# Substitutions in a minibinder against an imelysin-like protein

The target is an imelysin-like domain-containing protein from Actinomycetes, possibly a single domain of it, and the binder has 71 residues. Nothing here is measured: all structures and effects come from a structure prediction model.

Target sequence: MSIELVANVGKLKDVVAGLQYKPEDLANGASDLIEEVQNTKITGEEEAFSHIDLVDFSGNVEGAQQAYASLRPGLEKIDANLVNQIDQQFRAVLTVLDGYRDPSALGGYRTYTPALQASDAPKLTAVIQPLHQSLSTVAQKVVSPN

Starting design: SWTVELVKVRPVAPFDDIDEDRLQADLQRKAVEVVRRAEEDEAVVPVSVPVFRKGSDRPTSLLLFFRVRRH

Predicted starting complex, target first:
């Protein structure tokens, strides 16, 4: 099997530099990053050989948090209770992820072995699902603040 | 043989000062995994890739859309 990747870092940087950062796009991006954690990272399917799923997980959470940070000041004026809830949910996720930090491991997180997945996937799912639920409502609020 | 083509990046946050070699390796790793999971001869699939700044051990991420095509 041979695979040709028609992409490189230079092209990716150019695409990113040209992006528009509309509020609803940032909100959907944050929600999609957290959804992907549930669908591919906790399941271990995407990193079947490398087992660095928790590195990917951490990246998705941080990326979602950065997108949310851009929206937060406006969203707080629209729905302060939602903001408080999302803030708490991010803290909960980051606290759980800190428990998997391993500075000696490649990528800084414990290897996501089948044994670790079997034991800990329910906890990871439980902490991430509320955050996904809350983030999924943000795009509609920032497009139609009324 | 397969091709994996970047067709879209979802806006999340801009970034600078990235570890480009690490990102290139991570892009290749994700392309392999997307092909391994492919169920059709052609599809557009979302995939996230971790992004590290130089000197940082904590990644952020980009959400990409890859067109995966079997030839």
């Amino acid at each position: 099997m041979s695979i040709e990747l028609v992409a490189n870092v230079g092209k990716l940087k150019d695409v990113v530099a040209g992006l528009q950062y509309k509020p609803e796009d940032l909100a959907n991006g944050a929600s999609d990053l957290i959804e992907e954690v549930q669908n591919t990272k906790i399941t271990g399917e995407e990193e079947a050989f490398s087992h660095i799923d928790l590195v990917d997980f951490s990246g998705n959470v941080e990326g979602a948090q950065q997108a949310y940070a851009s929206l937060r000041p406006g969203l707080e004026k629209i729905d302060a209770n939602l903001v408080n809830q999302i803030d708490q949910q991010f803290r909960a996720v980051l606290t759980v992820l800190d428990g998997y930090r391993d500075p000696s491991a490649l990528g800084g997180y414990r290897t996501y072995t089948p044994a670790l997945q079997a034991s800990d996937a329910p906890k990871l799912t439980a902490v991430i699902q509320p955050l996904h639920q809350s983030l999924s409502t943000v795009a509609q609020k920032v497009v139609s603040p009324n | 043989s397969w091709t994996v083509e970047l067709v879209k990046v979802r806006p999340v946050a801009p970034f600078d000062d990235i570890d480009e070699d690490r990102l290139q390796a991570d892009l290749q790793r994700k392309a392999v995994e997307v092909v391994r999971r492919a169920e059709e001869d052609e599809a557009v699939v979302p995939v996230s890739v971790p992004v590290f700044r130089k000197g940082s051990d904590r990644p952020t991420s980009l959400l990409l859309f890859f067109r995966v095509r079997r030839h």

The binder's first strand pairs with the target's N-terminal strand through backbone hydrogen bonds from W2 and V4. The following loop lies across target V16, L19 and Y21, with binder R10 forming a salt bridge to target D32. From the binder's helix, R29 and K30 reach an acidic patch made of target E46, E47 and D56. The second and third strands meet the target's helices around E36, G59 and N60.

## E33A

Predicted affinity is about the same with E33A, and the starting design stays. This position on the binder's helix touches target E46 with either side chain. Alanine removes a like-charge approach to target E47, but binder R36 loses its hydrogen bond to the backbone of target E45, so the effects may cancel.

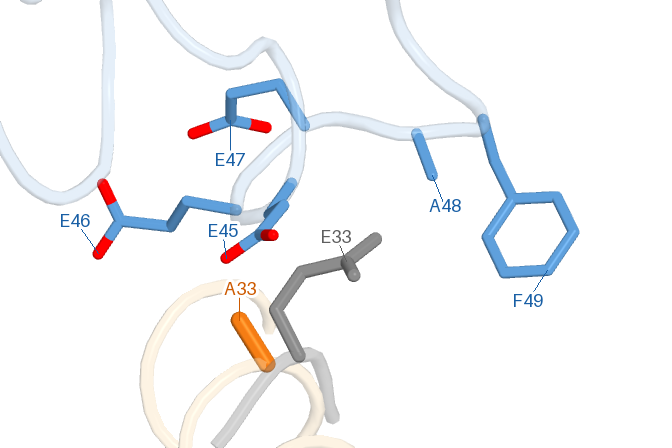
E33A near target E45 to F49, with the old side chain in gray, the new one in orange and target residues in blue. The close-ups each come from a single predicted structure, whose polar contacts are dashed; the text follows the consensus of the predictions, so the two can differ.

## V35G, S48N, P59Q and L63W

With V35G, S48N, P59Q and L63W together, computed binding goes down sharply, and the variant is dropped. Originally, binder V35 rests on target M1 and I3, S48 hydrogen-bonds to target E36, K41 and N60, P59 lies on target G59, and L63 meets target D32 and L33. The model cannot place the variant reliably. Glycine may weaken the helix and larger side chains may crowd the interface, but no one substitution can be blamed.

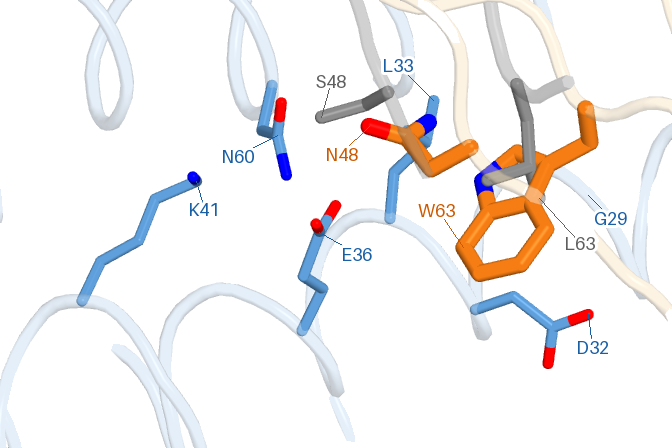
S48N and L63W among target G29, D32, L33, E36, K41 and N60.

## W2L, R10V, F15L and S48K

The variant with W2L, R10V, F15L and S48K is far less likely to bind, by the model, and is set aside. No dependable binding mode remains. The substitutions shrink the binder side chains touching target M1 and V16, remove the charge paired with target D32, and put a long lysine into the polar site of binder S48. Their effects cannot be separated.

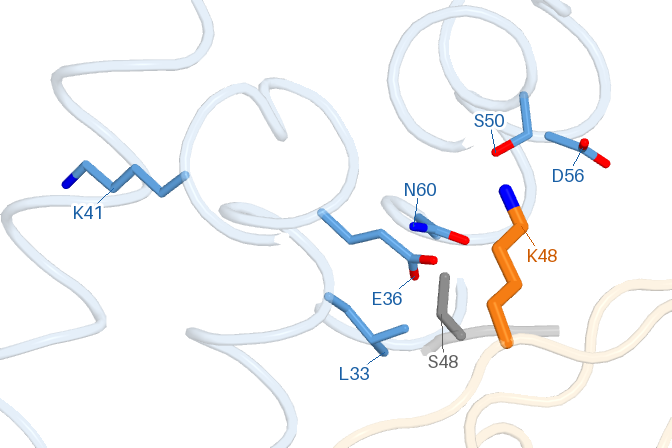
S48K with target L33, E36, K41, S50, D56 and N60.

## L64F

Predicted affinity decreases with L64F, so leucine stays. On the binder's third strand, L64 only grazes target L12, and with phenylalanine the docking becomes uncertain. So slight a contact explains little, though the ring might disturb the binder's own packing.

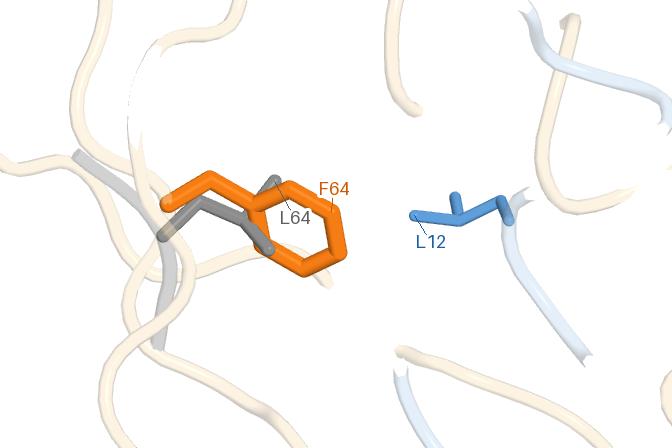
L64F beside target L12.

## E5R

E5R makes computed binding go down steeply and is discarded. Binder E5 lies against target V6 within the paired strands, and the arginine variant has no trustworthy placement. The glutamate has no salt bridge to the target, so its contacts leave the size of this loss unexplained.

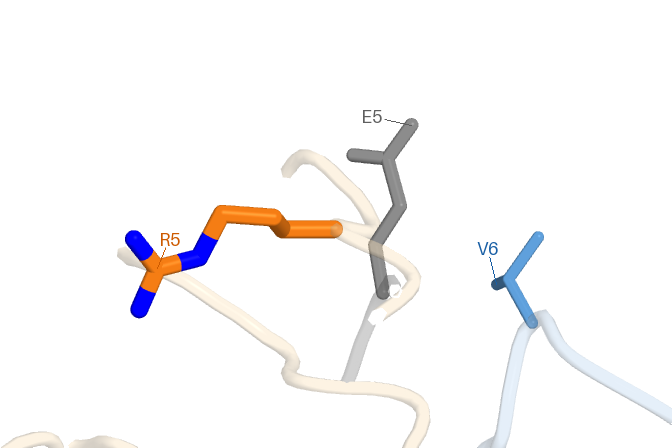
E5R near target V6, with the variant overlaid on the earlier design's pose.

## L23F

L23F leaves predicted affinity essentially unchanged, and the starting design remains the best so far. On the binder's helix, leucine touches target V9, while phenylalanine also reaches target L12. Binder F15 gains contact with L12 as binder L62 loses it, suggesting that hydrophobic packing is mostly redistributed.

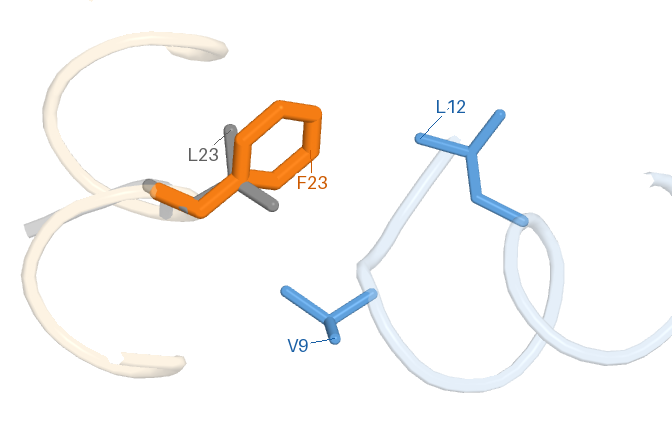
L23F against target V9 and L12.

## F15V, V32D, E33R and F65D

Predicted affinity increases with F15V, V32D, E33R and F65D, and this variant becomes the best design so far. Binder V15 touches target V16 more lightly than phenylalanine does, and binder D32 keeps the contact with target I3. Binder R33 has no persistent partner, and position 65 has none before or after.

Replacing glutamate with arginine removes the repulsion from target E47, although E33A does so too without benefit. Elsewhere, binder L6 extends the strand pairing with a backbone hydrogen bond to target V6, and binder P50 meets target D56, while binder R36 and R37 lose hold of target E45. The gain belongs to the set as a whole.

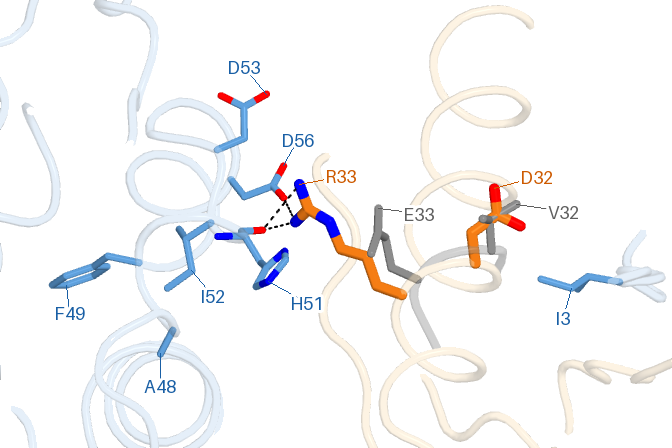
E33R and V32D with target I3, A48, F49, H51, I52, D53 and D56.

## R10D

With R10D, predicted affinity is lower than for the best design so far, and arginine is retained. The salt bridge from the binder's loop to target D32 disappears, and the aspartate only brushes target L19. The backbone bond from binder L6 to target V6 goes too. A short, negative side chain seems poorly suited to a site facing a carboxylate.

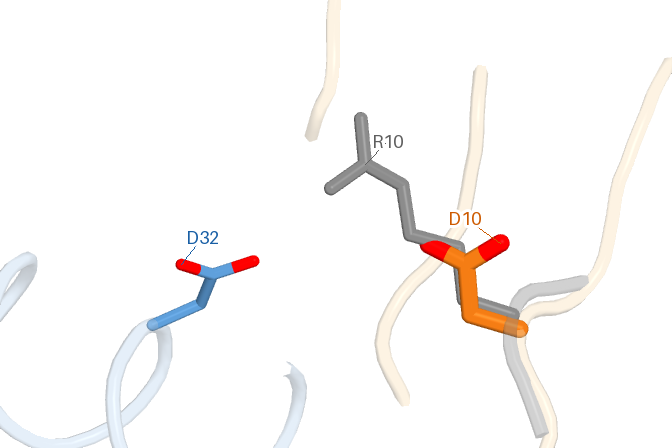
R10D and target D32.

## P11A, A13D, Q24A and T60V

Computed binding goes down with P11A, A13D, Q24A and T60V, and none is kept. Binder position 11 trades proline's packing on target L19, Y21 and D25 for a backbone hydrogen bond to Y21 and contact with G29. Position 13 shifts from target G63 to Q66, and position 24 nearly loses target V9. Valine at 60 still touches target E62 but lacks threonine's hydroxyl for bonding to Q66. The binder L6 backbone bond is also lost, and any of these changes could contribute.

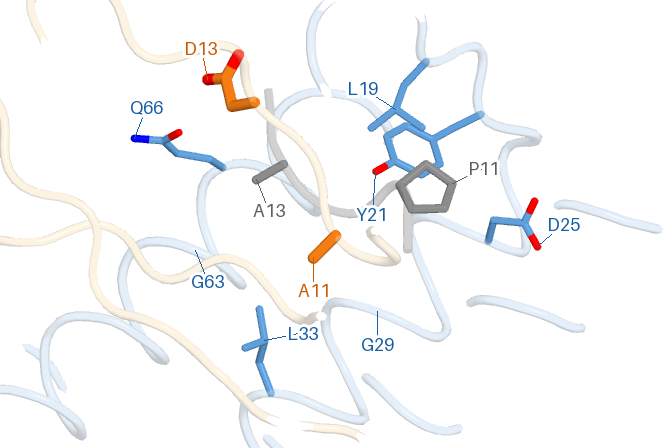
P11A and A13D among target L19, Y21, D25, G29, L33, G63 and Q66.

## L62F

L62F is less likely to bind, by the model, and is not carried forward. Both side chains reach from the binder's third strand to target L12 and V16. Binder R37 gains a salt bridge to target E45, but binder L6 loses its backbone bond and P11 and V12 lose loop contacts. The bulkier ring may nudge the first strand and loop out of position.

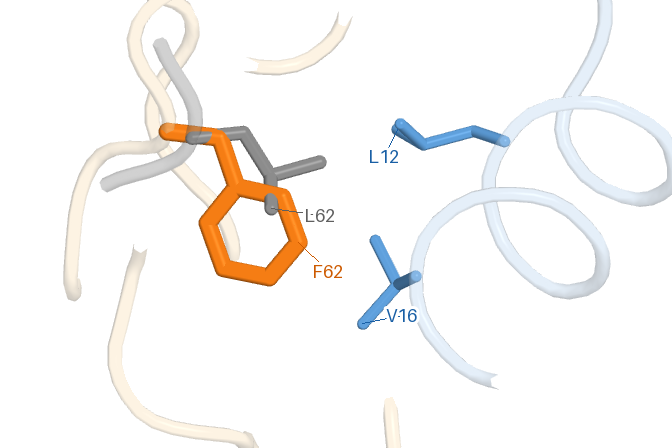
L62F against target L12 and V16.

## R36A

Predicted affinity is higher with R36A, which joins the best design so far. Neither arginine nor alanine at this point in the binder's helix now holds a lasting target contact. The differences appear elsewhere: binder V9 and V15 gain backbone hydrogen bonds to target Y21 and V16, respectively, while some nearby packing is lost. Alanine suits helices, but local contacts do not account for the gain.

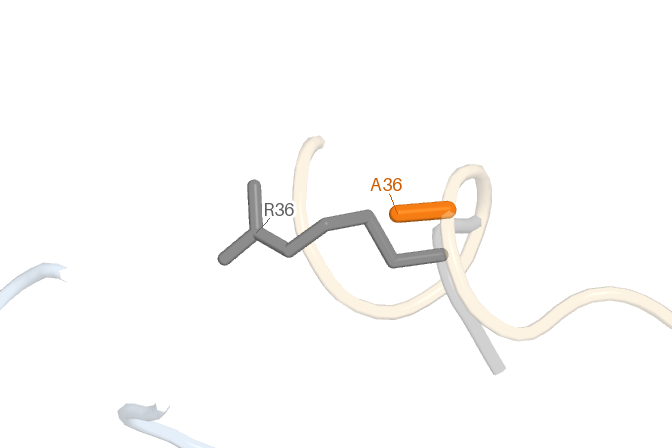
R36A, with no target residue close enough to be drawn.

## I18T

I18T brings a large decrease in predicted affinity and is rejected. In the binder's loop, isoleucine lies against target K13 and V16, whereas the smaller, polar threonine makes no stable contact. Backbone hydrogen bonds from binder L6, V9 and V15 vanish as well. The isoleucine probably acts as a hydrophobic anchor for this stretch.

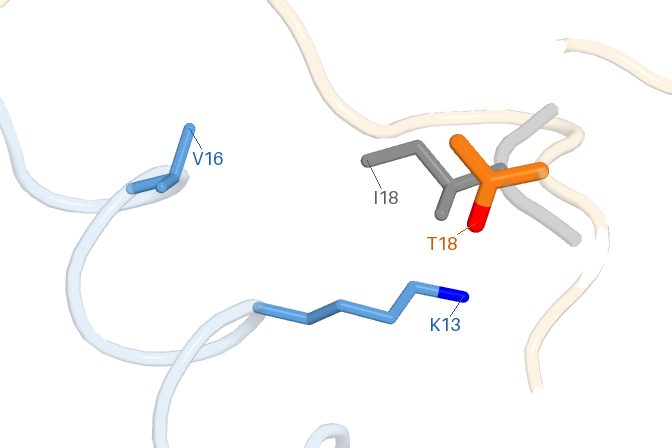
I18T beside target K13 and V16.

## L63D

Computed binding goes down heavily with L63D, so leucine is kept. Binder L63 rests against target D32, and the model finds no convincing complex with aspartate. A negative charge beside target D32 and E36 would plausibly be repelled, and aspartate is also a poor strand former.

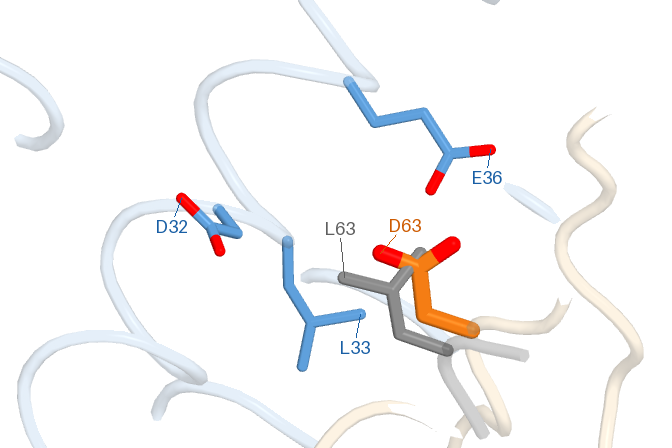
L63D near target D32, L33 and E36.

## S61E

Predicted affinity is much lower with S61E, and the best design so far stands. On the binder's third strand, serine hydrogen-bonds to target N60 and pairs backbone to backbone with G59. Glutamate still touches both and reaches target L33, but loses these bonds and brings its charge close to target D56. Binder V9 and V15 also lose their backbone bonds. The site appears to need a small, neutral side chain.

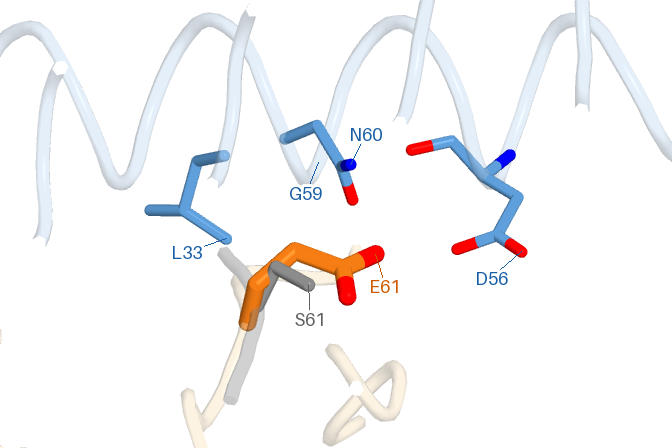
S61E among target L33, D56, G59 and N60.

## P59H

For P59H, predicted affinity decreases, and proline remains. Proline, in the loop before the binder's third strand, sits on target G59. Histidine adds hydrogen bonds to target S58 and the backbone of V55 and G59, yet binder V9 and V15 lose their backbone bonds. The local gains may come at the cost of a loop shape that proline holds.

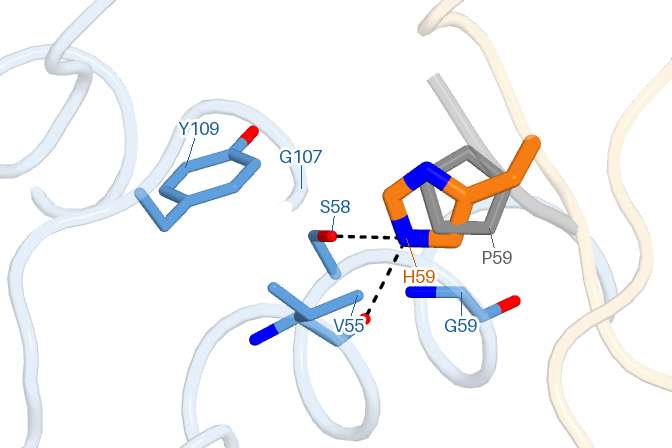
P59H with target V55, S58, G59, G107 and Y109.

## V12R

V12R makes the design more likely to bind, by the model, and is adopted. In the binder's loop, valine only skims target L19, Y21, L26 and L33. Arginine lies along target L19 and hydrogen-bonds to Q66, while binder T60 gains a hydrogen bond to target E62. Its length probably lets it combine nonpolar packing with a polar contact beyond valine's reach.

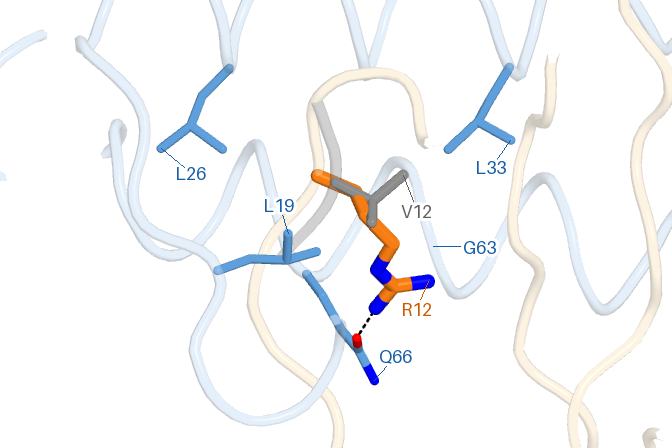
V12R among target L19, L26, L33, G63 and Q66.

## The resulting design

The best design overall carries V12R, F15V, V32D, E33R, R36A and F65D. Its predicted affinity is far higher than the starting design's, and the model is confident in the interface.

Final sequence: SWTVELVKVRPRAPVDDIDEDRLQADLQRKADRVVARAEEDEAVVPVSVPVFRKGSDRPTSLLLDFRVRRH

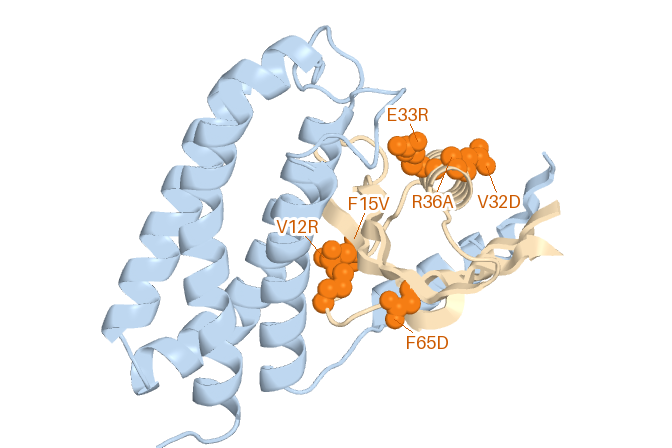
The final complex, with the target in pale blue, the binder in pale orange and side chains that differ from the start as orange spheres.

## What this target wants from a binder

The predictions favor continuous backbone pairing: binder W2, V4 and L6 along target S2 to V6, binder V9 and V15 against target Y21 and V16, and binder S61 against target G59. Several of the poorer variants lose some of these bonds even when the substitution lies elsewhere.

Among binder side chains, they favor aliphatic I18 and L62 on the target surface spanning L12, K13 and V16, leucine at 63, small polar S61 beside target N60, and proline at 59. Arginine suits position 10, opposite target D32, and position 12, reaching target Q66. Binder R29 and K30 pair with the acidic patch and S48 bonds to target E36, K41 and N60, although none of these is varied alone.

The model disfavors acidic side chains at binder positions 10, 61 and 63, all near target carboxylates, along with threonine at 18, arginine at 5 and phenylalanine at 62 or 64. Extra local contacts, as with L23F and P59H, do not by themselves raise predicted affinity.